# Side-chain changes in a nanobody against a phage tail assembly chaperone

The target was a phage tail assembly chaperone from Gemmata, possibly just one domain of it.

Target sequence: MTKEDLIAALKKKPITVTVGDVEVFVKPLTVAEKEKFAAWRKDNPGPIGVVGRLLAASLCDESGALLFAGPEEVADLDGALAEQVWDRVIEISGMGADPKKASSPSGQA

Starting nanobody (VHH): QVQLQESGGGLVQAGGSLRLSCAASGSISSFSFMGWYRQAPGKEREFVATIFRRRYTEYADSVKGRFTISRDNAKNTVYLQMNSLKPEDTAVYYCAVISFPSLSGRDPIAYWGQGTQVTVSS

Predicted complex (target, then binder):
Amino acid sequence: MTKEDLIAALKKKPITVTVGDVEVFVKPLTVAEKEKFAAWRKDNPGPIGVVGRLLAASLCDESGALLFAGPEEVADLDGALAEQVWDRVIEISGMGADPKKASSPSGQA
Amino acid sequence: QVQLQESGGGLVQAGGSLRLSCAASGSISSFSFMGWYRQAPGKEREFVATIFRRRYTEYADSVKGRFTISRDNAKNTVYLQMNSLKPEDTAVYYCAVISFPSLSGRDPIAYWGQGTQVTVSS
Repeated sequence: MTKEDLIAALKKKPITVTVGDVEVFVKPLTVAEKEKFAAWRKDNPGPIGVVGRLLAASLCDESGALLFAGPEEVADLDGALAEQVWDRVIEISGMGADPKKASSPSGQA
Repeated sequence: QVQLQESGGGLVQAGGSLRLSCAASGSISSFSFMGWYRQAPGKEREFVATIFRRRYTEYADSVKGRFTISRDNAKNTVYLQMNSLKPEDTAVYYCAVISFPSLSGRDPIAYWGQGTQVTVSS
């Protein structure tokens, strides 16, 4: 087993997301990309800029090479595509929390 | 036009809890953030929490672990459960719907509620 084989085995591969008749490739954010996003978030709290940055870091070709340089380049994407891809991006990168994951209401707040 | 109706503010003792609600009416893009901001006397309005669709949530560091945002898509309503309240949480809380003409986040369009007062006594 080579070092490259081990790295590939531990690294998530791009997934294909089908939107209508179109297929797109989505990769998870690497540790470095998550850290860069988190650092940016400290200076930019709230929702502005989040969607474009995460899409630009995730939309890729089949090999995992990014298609876009930054959020400005994804601005013209179809809204329906963005909505469906977004859910996959958040899921595969483990960046969202299900709001319903909170304790059962029967837990007596 | 988007109209926002807030409720649930009031006076509460430190350590207590409040639940804020905000119902949105009118045409809201499904690709919009709903959330909460607050403004204490003499301070700038600051971000508190946001939810996008059902899964993406973010919180200001000062409220993380104490506040929980949630959304009822059927009612187009967002909630903020505020637990373990501290005097520094005293502020006017504003509901916001933030839409983006561009996915890059340039030139966002924000709709604001009138605000609801939360006062936490020590």

The site combined a target loop around Pro47 with helices bearing hydrophobic Val50, Val51, Trp86 and Ile90, bordered by charged Arg41, Glu83 and Asp87. All three nanobody CDR loops reached it. Numbering is sequential along each chain rather than following an antibody scheme. Structures and outcomes alike were computed, and only experiments could confirm them.

## 1. Phe52Leu, Tyr59Phe and Ile98Val

Binder Phe52 in CDR2 rested on target Trp86, Ile98 in CDR3 met target Pro47, and Tyr59 had no steady contact. The variant far outperformed the start in silico and became the current lead.

Leu52 and Val98 kept the same partners, while Phe59 stayed uninvolved. Binder Phe33 gained target Val50, and binder Arg53 hydrogen-bonded to the backbone of target Glu83, which lost its bond to binder Ser30. Smaller hydrophobic side chains may have allowed closer seating, but no replacement was isolated.

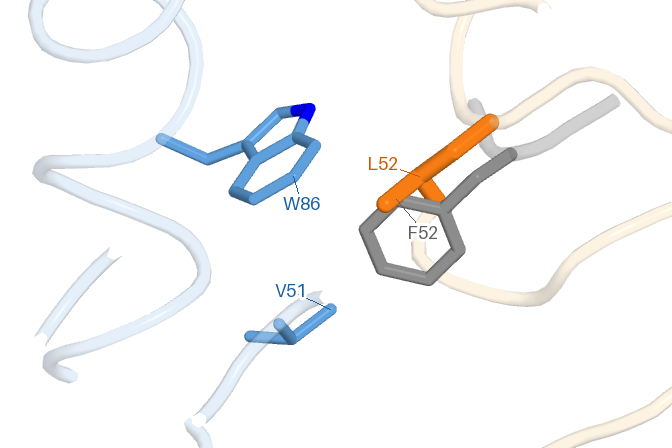
Phe52Leu near target Val51 and Trp86, with the old side chain gray, the new one orange and target residues blue. Only one of the repeated predictions is pictured each time, with dashes for its possible hydrogen bonds; only those that persist from model to model count as bonds in the text.

## 2. Tyr56Leu and Ser104Arg

Binder Tyr56 in CDR2 spanned target Val50, Leu54, Trp86, Ile90 and Met95, while Ser104 in CDR3 touched target Ala75. This pair ranked far worse than the current lead.

The pose shifted, and Leu56 retained only Trp86 and Ile90. Arg104 added a salt bridge to target Asp76, but binder Leu103 lost target Leu77. Leucine probably covered the hydrophobic patch less well than a ring, though arginine may also have contributed.

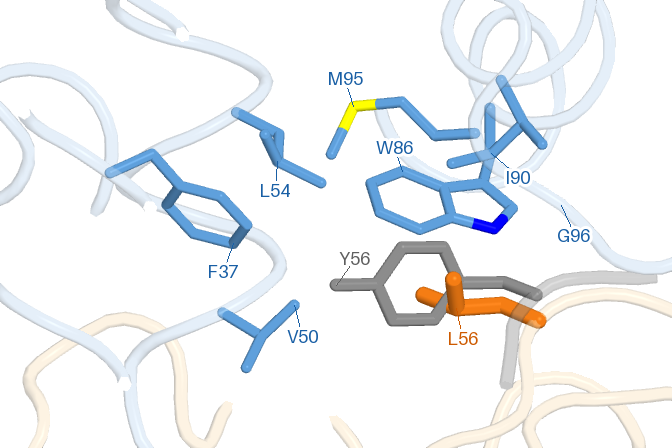
Tyr56Leu near target Val50, Leu54, Trp86, Ile90 and Met95.

## 3. Ser30Asn, Phe100Tyr and Leu103Phe

Binder Ser30 in CDR1 grazed target Glu83. In CDR3, Phe100 lacked a steady partner, and Leu103 lay against target Val51, Gly52 and Leu77. The result was a far poorer predicted binder.

No reliable pose emerged. A rigid ring at 103 may have crowded leucine's niche, although the other replacements could also be responsible.

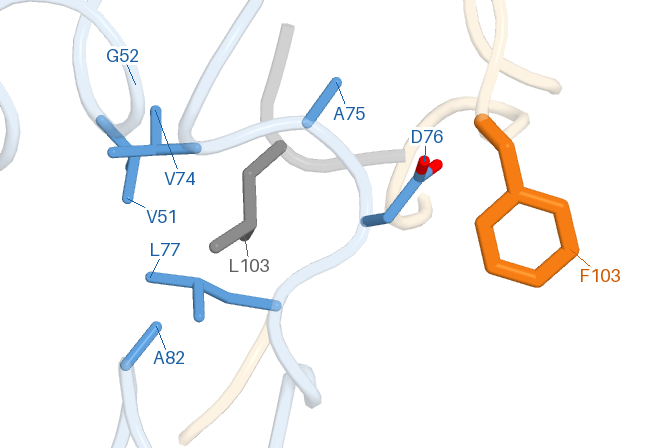
Leu103Phe overlaid on the lead's pose, near target Val51, Gly52 and Leu77.

## 4. Glu58Leu

Binder Glu58 in CDR2 packed against target Arg41 and formed a salt bridge with it. By the score, the variant was far inferior.

It could not be placed with confidence. Leucine cannot pair with arginine's charge, and in this background nothing appeared to make up the loss.

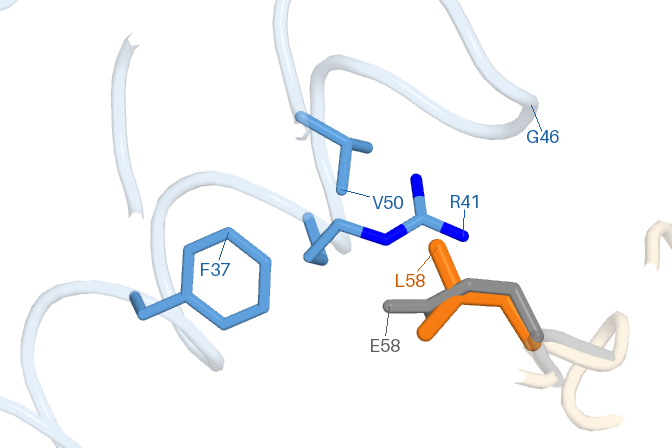
Glu58Leu overlaid on the lead's pose, near target Arg41 and Val50.

## 5. Thr50Ile, Ser104Gly and Arg106Gly

Binder Thr50 in CDR2 touched target Pro47, Ser104 met target Ala75, and Arg106 in CDR3 had no lasting contact. The combination underperformed badly in silico.

Its binding mode was uncertain. The glycines may have loosened CDR3, or isoleucine may have crowded Pro47.

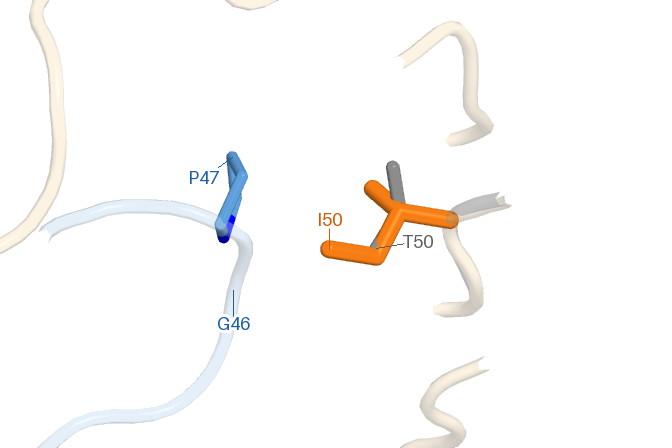
Thr50Ile overlaid on the lead's pose, near target Gly46 and Pro47.

## 6. Pro108Ile

Binder Pro108 in CDR3 only brushed target Ile48. This variant ranked about level with the current lead and was not kept.

Ile108 packed against Ile48, so fuller hydrophobic contact here did not by itself bring an advantage.

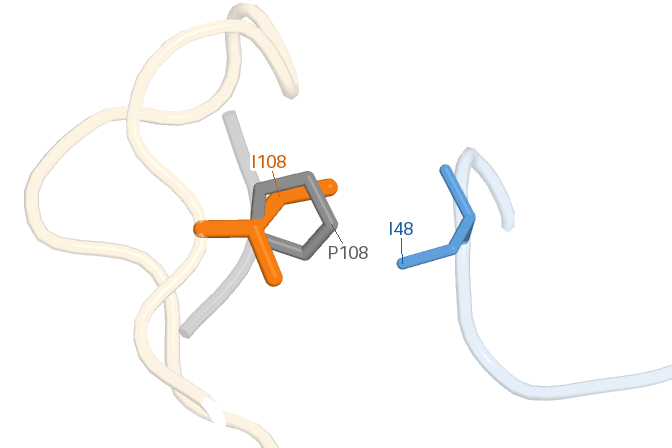
Pro108Ile beside target Ile48.

## 7. Gly105Ser

Binder Gly105 in CDR3 lightly touched target Ile48 and Gly49. Serine made the nanobody a much poorer predicted binder.

No dependable pose was found. Glycine may have permitted a close approach or a backbone turn that even a small side chain hindered.

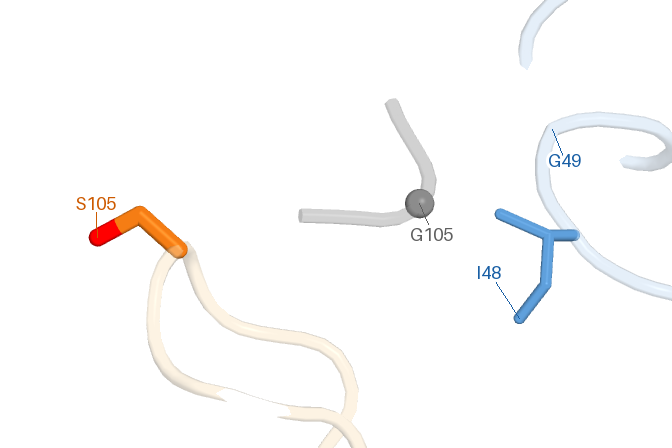
Gly105Ser overlaid on the lead's pose, near target Ile48 and Gly49.

## 8. Ser30Ala and Tyr56Leu

Binder Ser30 sat at the edge of target Glu83, and Tyr56 covered the patch around target Trp86. The variant ranked far worse.

Its placement was unresolved. Leu56 had now appeared in two unfavorable combinations, suggesting that the ring mattered, though neither tested it alone.

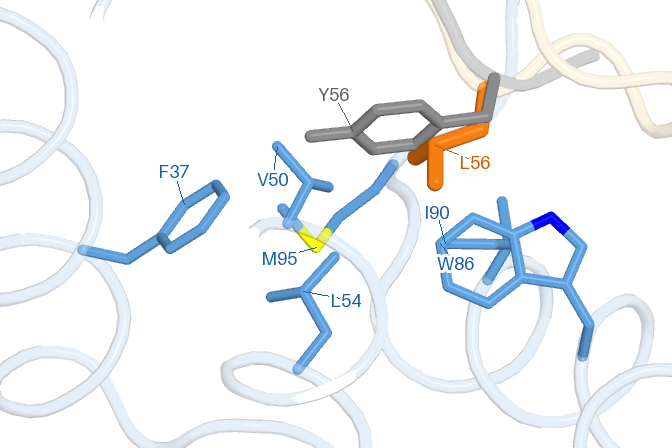
Tyr56Leu overlaid on the lead's pose, near target Val50, Trp86 and Ile90.

## 9. Leu52Trp, Phe100Leu and Leu103Trp

Binder Leu52 contacted target Trp86, Phe100 had no steady partner, and Leu103 met target Val51, Gly52 and Leu77. Together the replacements were greatly inferior by the score.

The model gave no trustworthy pose. Either tryptophan may have overfilled a space suited to leucine, and an effect of Leu100 could not be excluded.

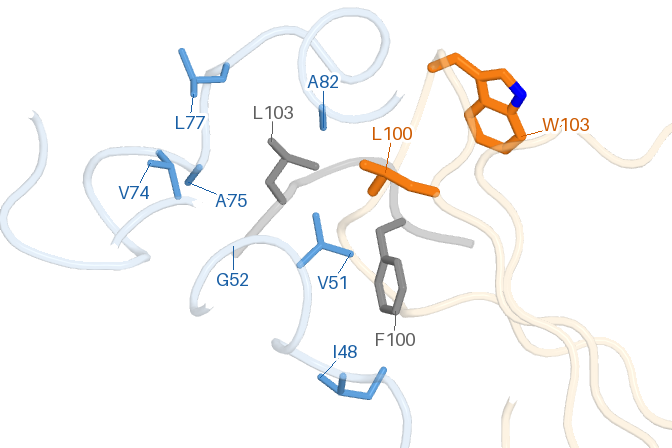
Leu103Trp and Phe100Leu overlaid on the lead's pose, near target Ile48, Val51 and Leu77.

## 10. Arg54Leu

Binder Arg54 in CDR2 made no persistent target contact. In silico, the variant underperformed by a wide margin.

No clear pose remained, which the contacts did not explain. Longer-range attraction to acidic target residues may have been lost.

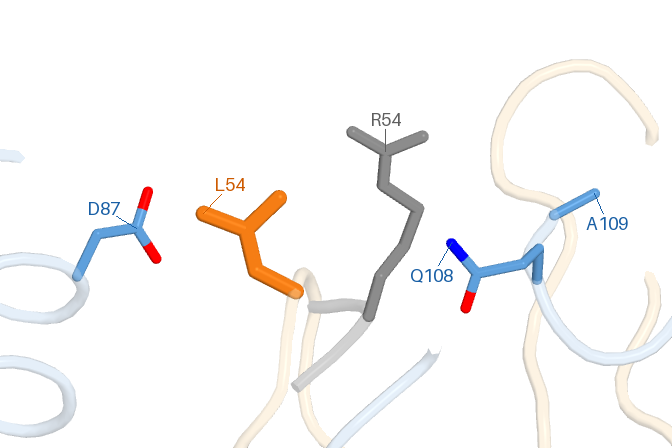
Arg54Leu overlaid on the lead's pose, near target Asp87, Gln108 and Ala109.

## 11. Arg106Tyr

Binder Arg106 had no stable partner in the current lead. With tyrosine there, the design ranked much worse.

The complex was poorly defined. Direct contacts offered no explanation, but the positive charge may have complemented nearby target Glu72 and Asp76.

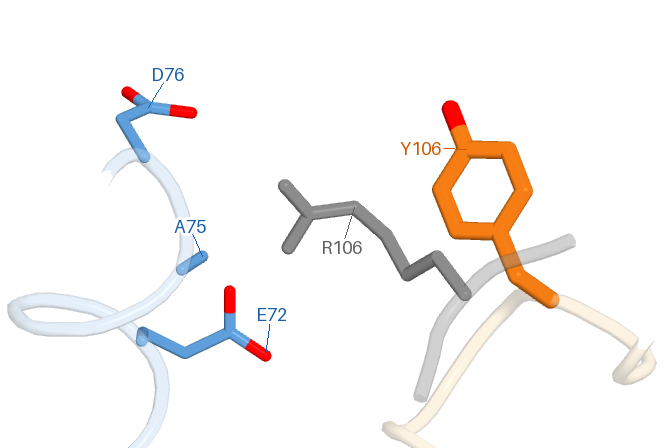
Arg106Tyr overlaid on the lead's pose, near target Glu72, Ala75 and Asp76.

## 12. Ser104Tyr

Binder Ser104 lay against target Ala75. The variant was a far poorer predicted binder.

It lacked a convincing pose. Since the variants carrying arginine or glycine here also fared poorly, serine may have offered a useful balance of small size and backbone restraint.

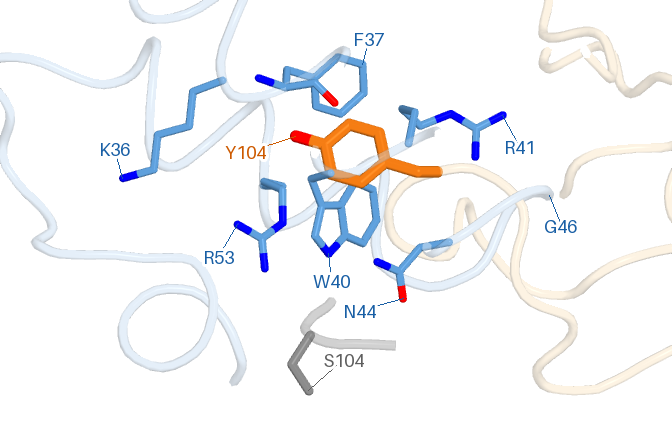
Ser104Tyr overlaid on the lead's pose, with target Phe37, Trp40 and Arg41 drawn.

## 13. Val98Ile, Ser102Gly and Arg106Glu

In CDR3, binder Val98 touched target Pro47, while Ser102 and Arg106 had no steady contacts. This set proved far inferior by the score.

No pose could be trusted. Ile98 had been compatible with the starting pose, so charge reversal near acidic target residues, or added flexibility at 102, seemed likelier causes.

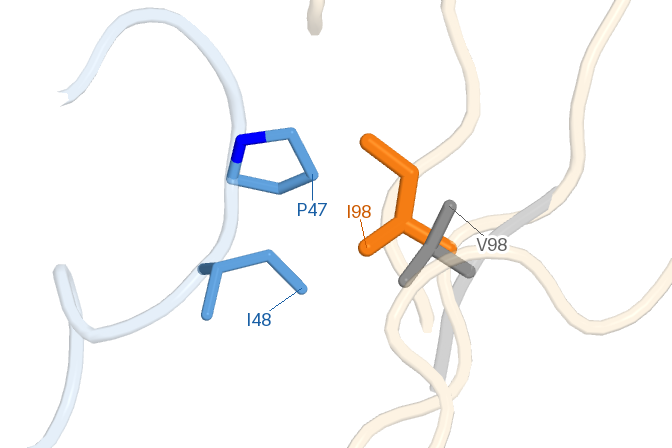
Val98Ile overlaid on the lead's pose, near target Pro47 and Ile48.

## 14. Pro108Ala

Binder Pro108 made only glancing contact with target Ile48. The variant outperformed the current lead in silico and replaced it.

Ala108 still only skimmed Ile48, but binder Ser30 regained its hydrogen bond to target Glu83, and binder Phe100 packed against target Val51. As isoleucine had brought no gain, alanine's small size, together with release of proline's constraint, may have let CDR3 settle.

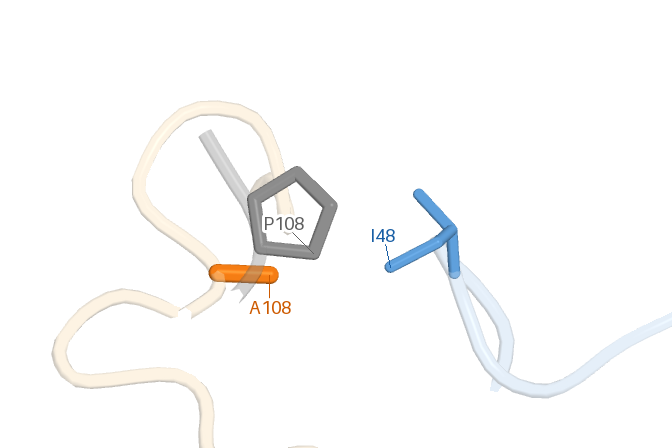
Pro108Ala beside target Ile48.

## 15. Arg55Gly

Binder Arg55 in CDR2 formed a backbone-to-backbone hydrogen bond with target Ala97. The variant ranked far below the current lead.

Its pose was indeterminate. Glycine can make the same bond, so the cost probably came from greater flexibility or lost positive charge.

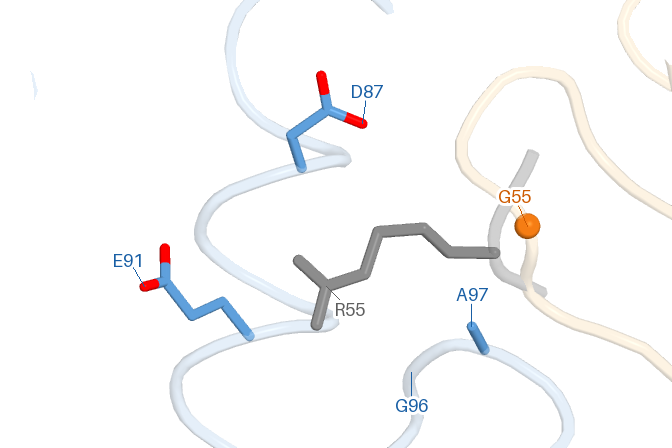
Arg55Gly overlaid on the lead's pose, near target Asp87, Glu91, Gly96 and Ala97.

## 16. Glu58Leu and Ile109Tyr

Binder Glu58 formed its salt bridge with target Arg41, and Ile109 in CDR3 had no steady contact. The pair gave a better predicted binder and became the current lead.

Leu58 packed against target Arg41 and Val50, while Tyr109 found no steady partner. Binder Phe47 gained target Pro47 and binder Ala108 settled onto target Ile48, although binder Phe33 lost Val50 and Leu103 lost target Val74. Glu58Leu had fared poorly in variant 4, so Ala108, Tyr109 or both may have enabled hydrophobic packing to replace the charge pair.

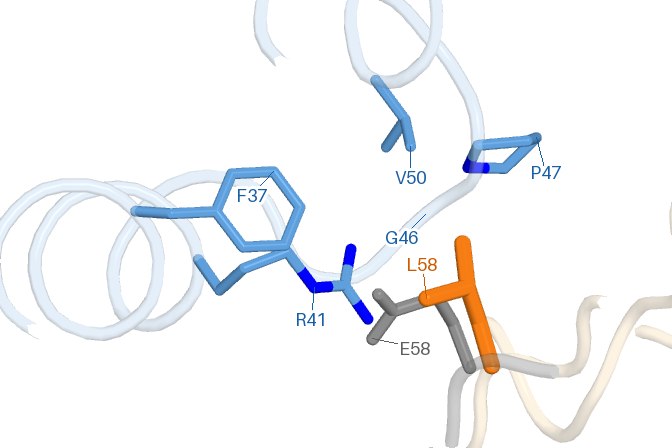
Glu58Leu near target Phe37, Arg41, Pro47 and Val50.

## What the predictions favor

Variant 16 was the best overall and ranked far better than the start, with a confidently modelled interface. It carried Phe52Leu, Glu58Leu, Tyr59Phe, Ile98Val, Pro108Ala and Ile109Tyr.

Final sequence: QVQLQESGGGLVQAGGSLRLSCAASGSISSFSFMGWYRQAPGKEREFVATILRRRYTLFADSVKGRFTISRDNAKNTVYLQMNSLKPEDTAVYYCAVVSFPSLSGRDAYAYWGQGTQVTVSS

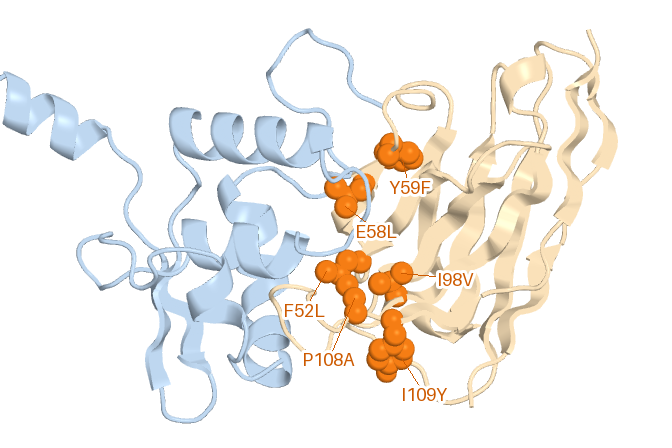
The final complex, with the target pale blue, the binder pale orange and side chains differing from the start as orange spheres.

The predictions favored a hydrophobic center. Binder Phe31, Leu52 and Tyr56 surrounded target Trp86, with the ring at 56 spanning the adjoining patch. Binder Phe33, framework Phe47 and Val98 covered target Pro47. Leu103 fitted against target Leu77 and Ala82 while making backbone hydrogen bonds to target Gly52 and Ala75.

At the rim, they favored positive charge, with binder Arg53 pairing with target Glu83 and Asp87, and binder Arg106 with target Asp76. Small side chains suited binder positions 104, 105 and 108, while leucine suited 58 only alongside Ala108 and Tyr109.

The changes to avoid were removing binder arginines 54, 55 or 106 and enlarging Ser104 or Gly105. On weaker evidence from combined replacements, the predictions also disfavored shrinking Tyr56, placing tryptophan at 52, or putting an aromatic ring at 103.